# Designing a minibinder against a fimbrial protein

A phenylalanine sits midway along a threonine-rich strand of our target, a fimbrial protein domain-containing protein from Enterobacterales. A 67-residue minibinder meets this site with three strands and a helix.

Target sequence: MKPKQILLLSAAFIMTCSAHAVELTPTENLTATFTSTIEAGTCAAQIQNASGTPTSAINFNDVYKSELKQKSKIQPFKLVFSDCSGVKSAEITANPTAGACSGTGASGDSFANNGGTAAATAVELWRNAPDSGTQFSCVDRATPQTVTLTTVGTTLNMNARMVIAAGSTLSNVTSGNFIAPITFVIIYQ

Starting binder: NIIHKRKKFPVTRTFTINLDPNESEEERERRVKRIIERRRREFEEELKELEKGFGEYSPIPLTIEKN

In silico complex, binder last:
Amino acid sequence: MKPKQILLLSAAFIMTCSAHAVELTPTENLTATFTSTIEAGTCAAQIQNASGTPTSAINFNDVYKSELKQKSKIQPFKLVFSDCSGVKSAEITANPTAGACSGTGASGDSFANNGGTAAATAVELWRNAPDSGTQFSCVDRATPQTVTLTTVGTTLNMNARMVIAAGSTLSNVTSGNFIAPITFVIIYQ
Amino acid sequence: NIIHKRKKFPVTRTFTINLDPNESEEERERRVKRIIERRRREFEEELKELEKGFGEYSPIPLTIEKN
Repeated sequence: MKPKQILLLSAAFIMTCSAHAVELTPTENLTATFTSTIEAGTCAAQIQNASGTPTSAINFNDVYKSELKQKSKIQPFKLVFSDCSGVKSAEITANPTAGACSGTGASGDSFANNGGTAAATAVELWRNAPDSGTQFSCVDRATPQTVTLTTVGTTLNMNARMVIAAGSTLSNVTSGNFIAPITFVIIYQ
Repeated sequence: NIIHKRKKFPVTRTFTINLDPNESEEERERRVKRIIERRRREFEEELKELEKGFGEYSPIPLTIEKN
């Protein structure tokens, strides 16, 4: 039994710990927090017809059933960004303003007739050419289209195409008018 | 119809100032103020880098908590 040797070793360890570890005292402190937000700017945005004239509506005039079947009734228009400040890009989606997407359960890519009398009619929205360009899908709004914005302005060349509503056939189409209110949602970043 | 939305990005930075028990109250207040002013400038510089190209940042309120 070596109690004296153990005590001396313990005292040495205690003195060492006191000099380095046990002399840790709680220190009063202040915690300071700086908070801010960064907010993107905006642009002016405008719908124009193919000739560059501002418009609130894209008119197809008369549309025949053969044109719906062939997908040959296409109306070009422009989405024009100007006077941009404090932005580098935008994410764009197209939503029905008051209507629904075409097809069963409103699950189609085209925008259904809403408030018009022509049954089984819808419109597609395309950036650039239909089929080879990029569609603004009515149902798939989780994948926005991105545009780079510059101070000199940016123009998207758009096409609207009249189609038979998703899940319908030509025999379901009736004569009447077509109205599809559409909202472009633009998120600047 | 067109709806415009602007992304907002919150930025928060927190730091701790240890108080020296050997400082007088006046010395402590001066040192704390100097540290806060330096950290504010650093935060402002960081915000300017984050907004590079576009956007703007909000005013910078300070919150202090004594522990």

All structures and outcomes here come from computation rather than experiment. Each variant carries edits to the binder and is compared with the parent, the best design so far.

1. Does I3M+F15D+G55L sacrifice predicted binding strength? Binder Ile3 pairs backbones with target Phe184 and Ile186, Phe15 rests on target Ala32 and Phe34, and loop Gly55 hydrogen-bonds to target Gly86. Prediction: No, strength is about preserved, and the parent stays. The pose shifts, Met3 loses its pairing, Asp15 keeps only backbone bonding, and Leu55 reaches target Gly41 and Gln189. Gains may offset losses.

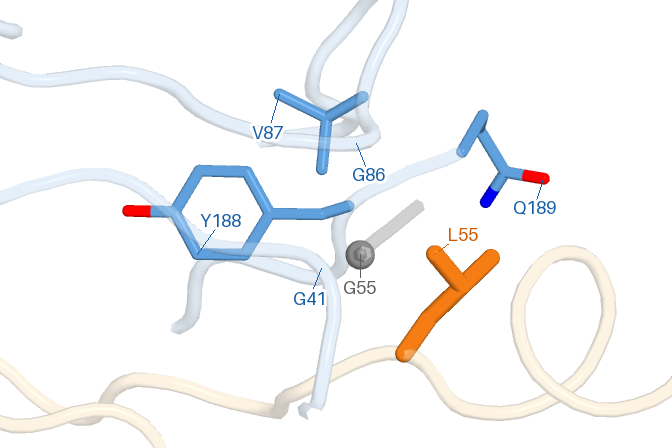
G55L near target Gly41, Gly86 and Gln189, with the old residue gray, the new orange and the target blue. The close-ups each come from a single predicted structure, whose polar contacts are dashed; only those that persist from model to model count as bonds in the text.

2. Does R39E+L47F make this a better binder? From the helix, Arg39 leans on target Phe34, and Leu47 on target Ser36 and Ile38. Prediction: No, a far worse one. Glu39 hardly reaches Phe34, while Phe47 keeps leucine's partners. Either uncovering the target's ring or crowding the helix could be responsible.

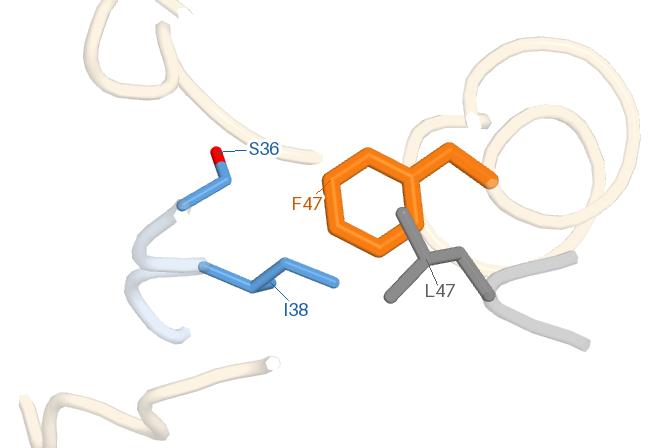
L47F beside target Ser36 and Ile38.

3. Does R40I leave modelled affinity intact? Helix residue Arg40 also lies against target Phe34. Prediction: No, affinity drops. Ile40 still touches the ring, but the pose moves and binder Ile64 leaves target Leu30. A side chain that branches near the backbone may fit this helical position poorly.

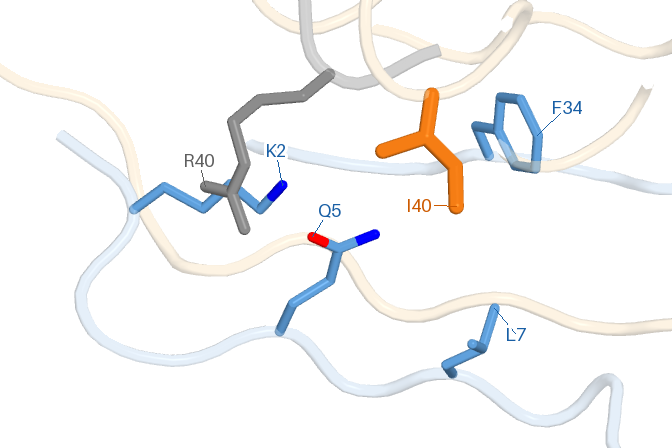
R40I with target Phe34, Lys2, Gln5 and Leu7.

4. Should we expect V11T+K66I to boost binding? Val11, in the second strand, contacts target Ile38, and Lys66, in the third, contacts target Leu30. Prediction: No, expect a decline. Both contacts disappear, although Thr11 retains backbone pairing with target Ser36. Threonine's hydroxyl may suit the oily Ile38 poorly, but either edit could be the cause.

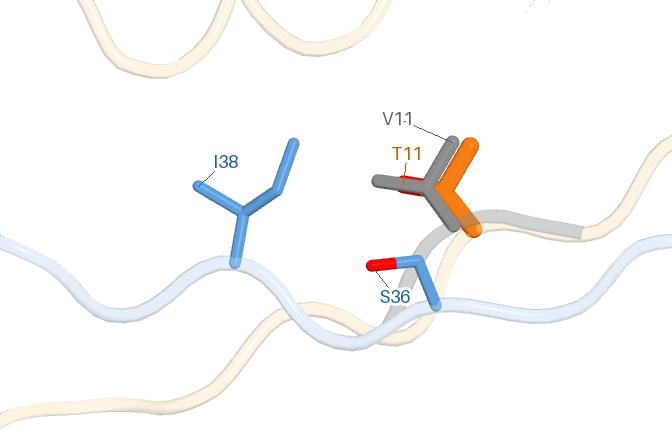
V11T beside target Ser36 and Ile38.

5. Does R13Y+F43A+E65T sacrifice computed binding strength? Strand residues Arg13 and Glu65 pair with target Phe34 and Thr31 respectively, while helix residue Phe43 spans target Phe34, Thr35 and Ser36. Prediction: Yes, much strength is sacrificed. Both pairings survive and Tyr13 adds packing against Phe34, but Ala43 touches Phe34 alone. A hollow left by the binder's missing ring is a plausible culprit.

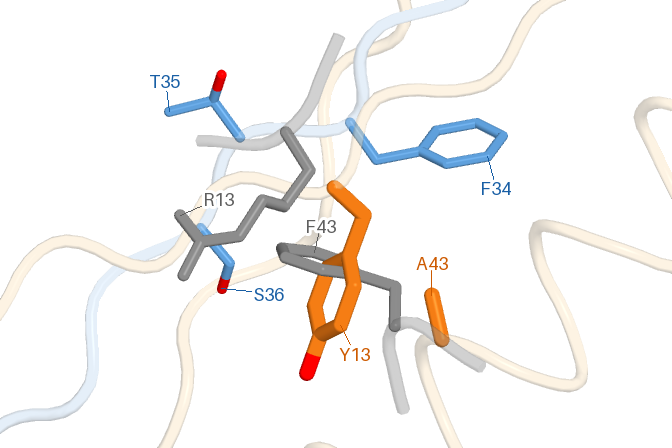
R13Y+F43A with target Phe34, Thr35 and Ser36.

6. Does I3K+F9R make this a better binder? First-strand Ile3 touches target Thr183 besides its backbone pairing, and second-strand Phe9 pairs with target Ile38. Prediction: Yes, it does, and this becomes the parent. Arg9 adds packing against Ile38, and in a shifted pose binder Arg6 gains hydrogen bonds to target Glu39 and Ser85. These gains may outweigh the loosening of the first strand, where Lys3 has no stable partner.

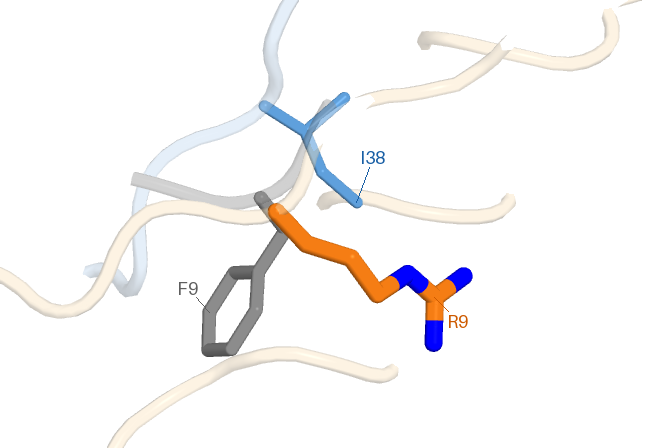
F9R beside target Ile38.

7. Does H4E+F15Y+P61E leave predicted affinity intact? First-strand His4 grazes target Thr42, Phe15 covers target Ala32 and Phe34, and third-strand Pro61 makes only glancing contacts. Prediction: No, affinity actually increases, and these edits carry forward. Glu4 hydrogen-bonds to target Tyr188, Tyr15 stays against Phe34, and Glu61 pairs with target Thr35. The pose shifts, restoring binder Asn1's strand pairing. Replacing proline frees a backbone NH for bonding, which may help, though no edit is isolated.

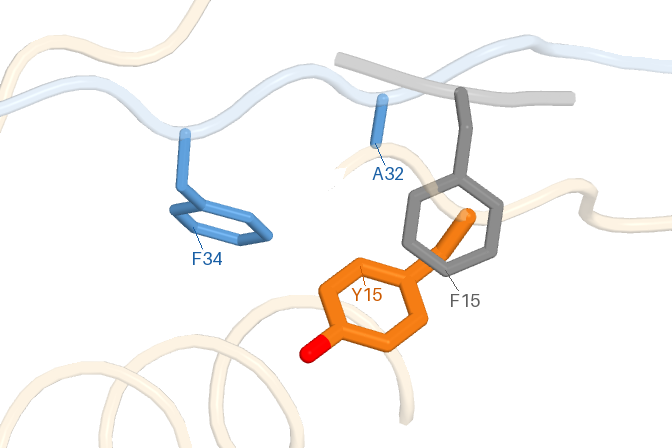
F15Y with target Ala32 and Phe34.

8. Should we expect D20E+R40E+F54L to boost binding? Loop residue Asp20 has no lasting target contact, while helix residues Arg40 and Phe54 touch target Phe34 and Lys88 respectively. Prediction: No, expect little change, so the parent stays. The contacts persist. Since glutamate is tolerated at binder position 40, isoleucine's earlier problem was probably shape rather than lost charge.

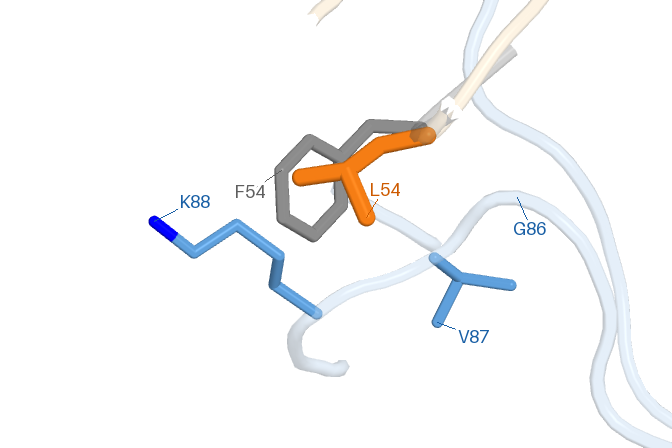
F54L near target Gly86, Val87 and Lys88.

9. Does F43D sacrifice modelled binding strength? The binder's Phe43 lies across target Phe34, Thr35 and Ser36. Prediction: Yes, a great deal of it. Asp43 only brushes Phe34, and binder Leu47 loses target Ser36. This lone edit suggests that a short, charged group cannot replace a broad nonpolar ring here, consistent with the alanine variant.

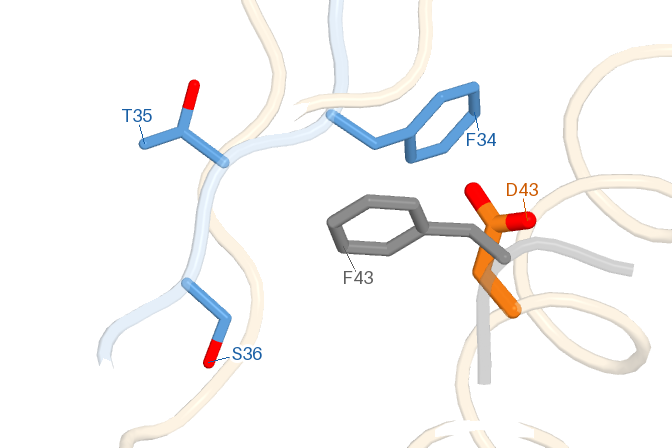
F43D with target Phe34, Thr35 and Ser36.

10. Does E4S+K7L+K66L make this a better binder? Glu4 hydrogen-bonds to target Tyr188, loop residue Lys7 does so to target Gln189, and Lys66 touches target Leu30. Prediction: No, a much worse one. The replacements still touch those partners, but both hydrogen bonds vanish. Those polar links may matter, although losing Lys66, as in variant 4, could also contribute.

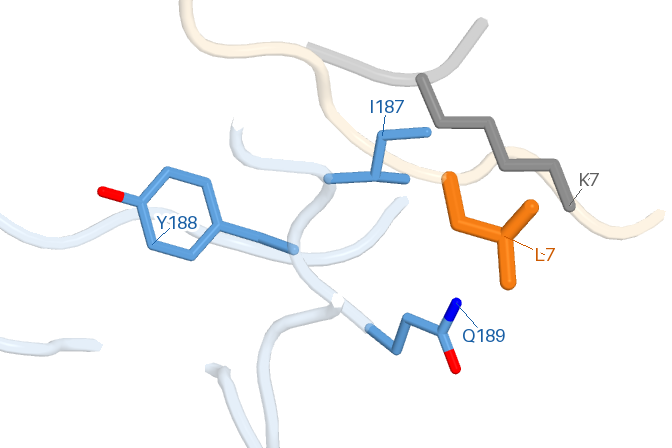
K7L beside target Ile187, Tyr188 and Gln189.

11. Does K7R leave computed affinity intact? Besides bonding to target Gln189, Lys7 bridges target Ala40 and Tyr188 through its backbone. Prediction: Yes, affinity is essentially intact, and the parent is retained. Arg7 reproduces these contacts, suggesting that either long, positive hydrogen-bond donor serves.

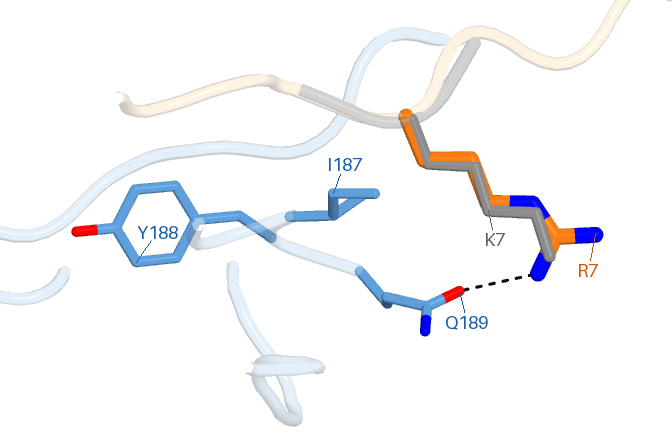
K7R beside target Ile187, Tyr188 and Gln189.

12. Should we expect G53F to boost binding? Gly53, near the end of the binder's helix, skims target Gly86. Prediction: Yes, a boost is likely, and the edit joins the parent. Phe53 merely grazes target Lys88, while binder Arg9 gains a hydrogen bond to the backbone of target Gln189. The new ring's contacts do not explain the gain, though replacing flexible glycine may steady the helix.

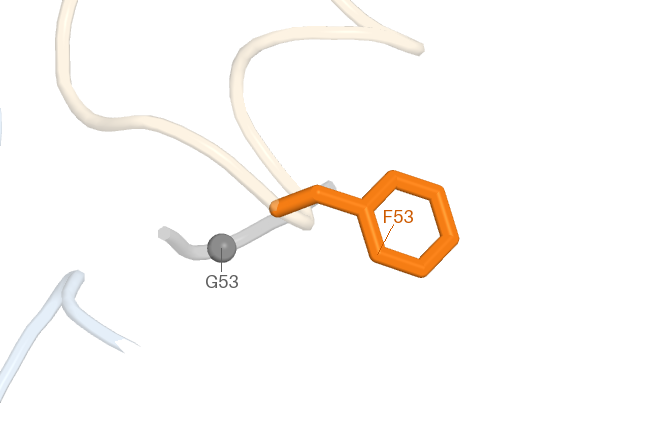
G53F, with no target residue near enough to draw.

13. Does N1K+L19W sacrifice predicted binding strength? Terminal Asn1 hydrogen-bonds to target Thr97 and pairs with target Ile182 and Phe184, while loop residue Leu19 covers target Glu28 through Leu30. Prediction: No, strength is roughly preserved, and the parent stays. Lys1 keeps the pairing but loses Thr97, and Trp19 scarcely meets Glu28. The lost contacts seem dispensable.

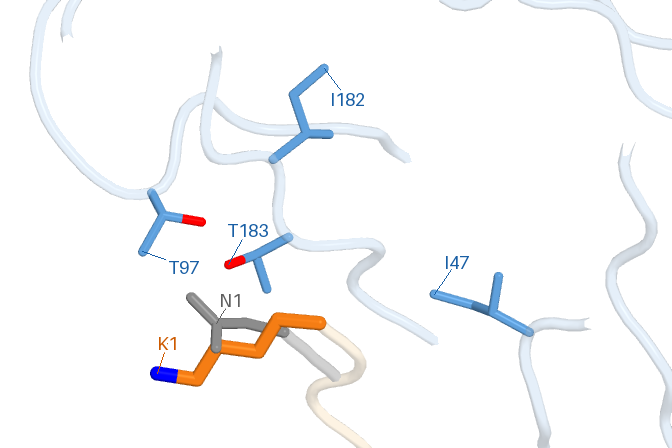
N1K among target Ile47, Thr97, Ile182 and Thr183.

14. Does F54Y+Y57H+E61K make this a better binder? In this parent, Phe54 and Glu61 bond through their backbones to target Ala40 and Thr35 respectively, and loop residue Tyr57 skirts target Ser36 through Ile38. Prediction: No, it is hardly different, and the parent stands. Tyr54 loses its bond, His57 remains peripheral, and Lys61 keeps its pairing, suggesting that backbone matters more than charge at position 61.

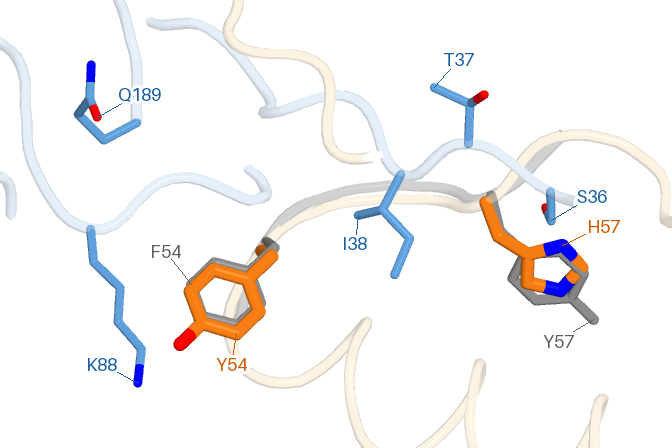
F54Y+Y57H near target Ser36, Thr37, Ile38, Lys88 and Gln189.

15. Does K3T+E56Y leave modelled affinity intact? Lys3 now pairs with target Phe184 and Ile186, and loop residue Glu56 with target Glu39. Prediction: Yes, affinity is about the same, and neither edit is kept. The pairings hold, and Tyr56 adds contacts with target Gly41, Ser85 and Gly86. Why these bring no clear gain is not apparent.

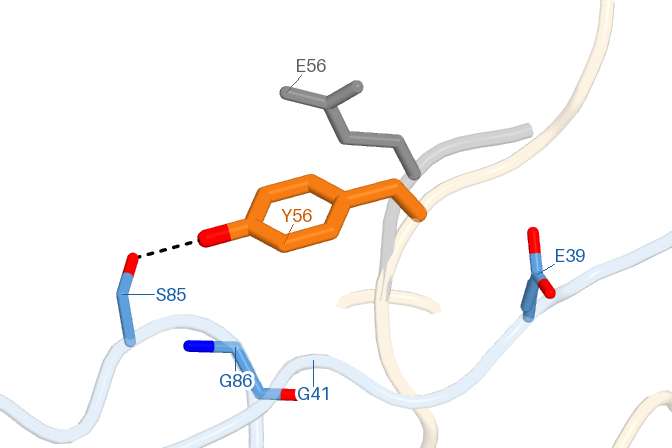
E56Y with target Glu39, Gly41, Ser85 and Gly86.

The best design overall is variant 12, carrying I3K+H4E+F9R+F15Y+G53F+P61E. It is predicted to be far better than the start, with a confidently modelled interface.

Final binder: NIKEKRKKRPVTRTYTINLDPNESEEERERRVKRIIERRRREFEEELKELEKFFGEYSPIELTIEKN

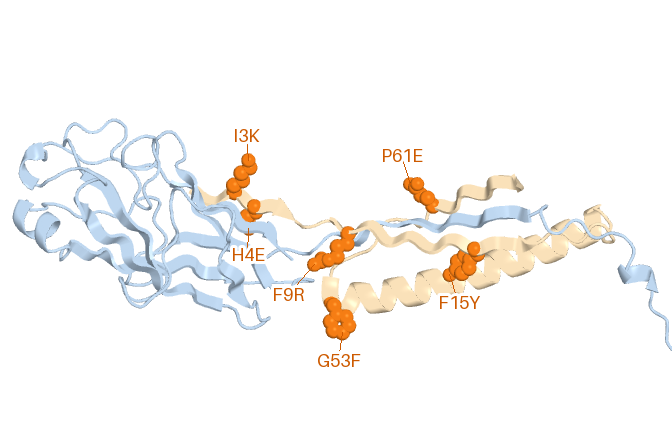
The final complex, with the target pale blue, the binder pale orange and the changed side chains as orange spheres.

What does this target want? The predictions favor binder strands that pair along both sides of the target's Phe34 strand and beside its Ile182 to Tyr188 stretch, with a residue capable of backbone pairing at binder position 61. They favor a large nonpolar ring at binder position 43, and phenylalanine over glycine at 53.

Less certainly, because the edits came together, they favor keeping binder Val11 and Leu47 against target Ile38, with Arg9 alongside, binder Arg39 over target Phe34, and binder Lys66 by target Leu30. The same caution applies to hydrogen-bonding side chains facing the target's end: glutamate at binder position 4, and lysine or arginine at 7. They argue against alanine or aspartate at 43, isoleucine at 40, and assuming that every added contact helps.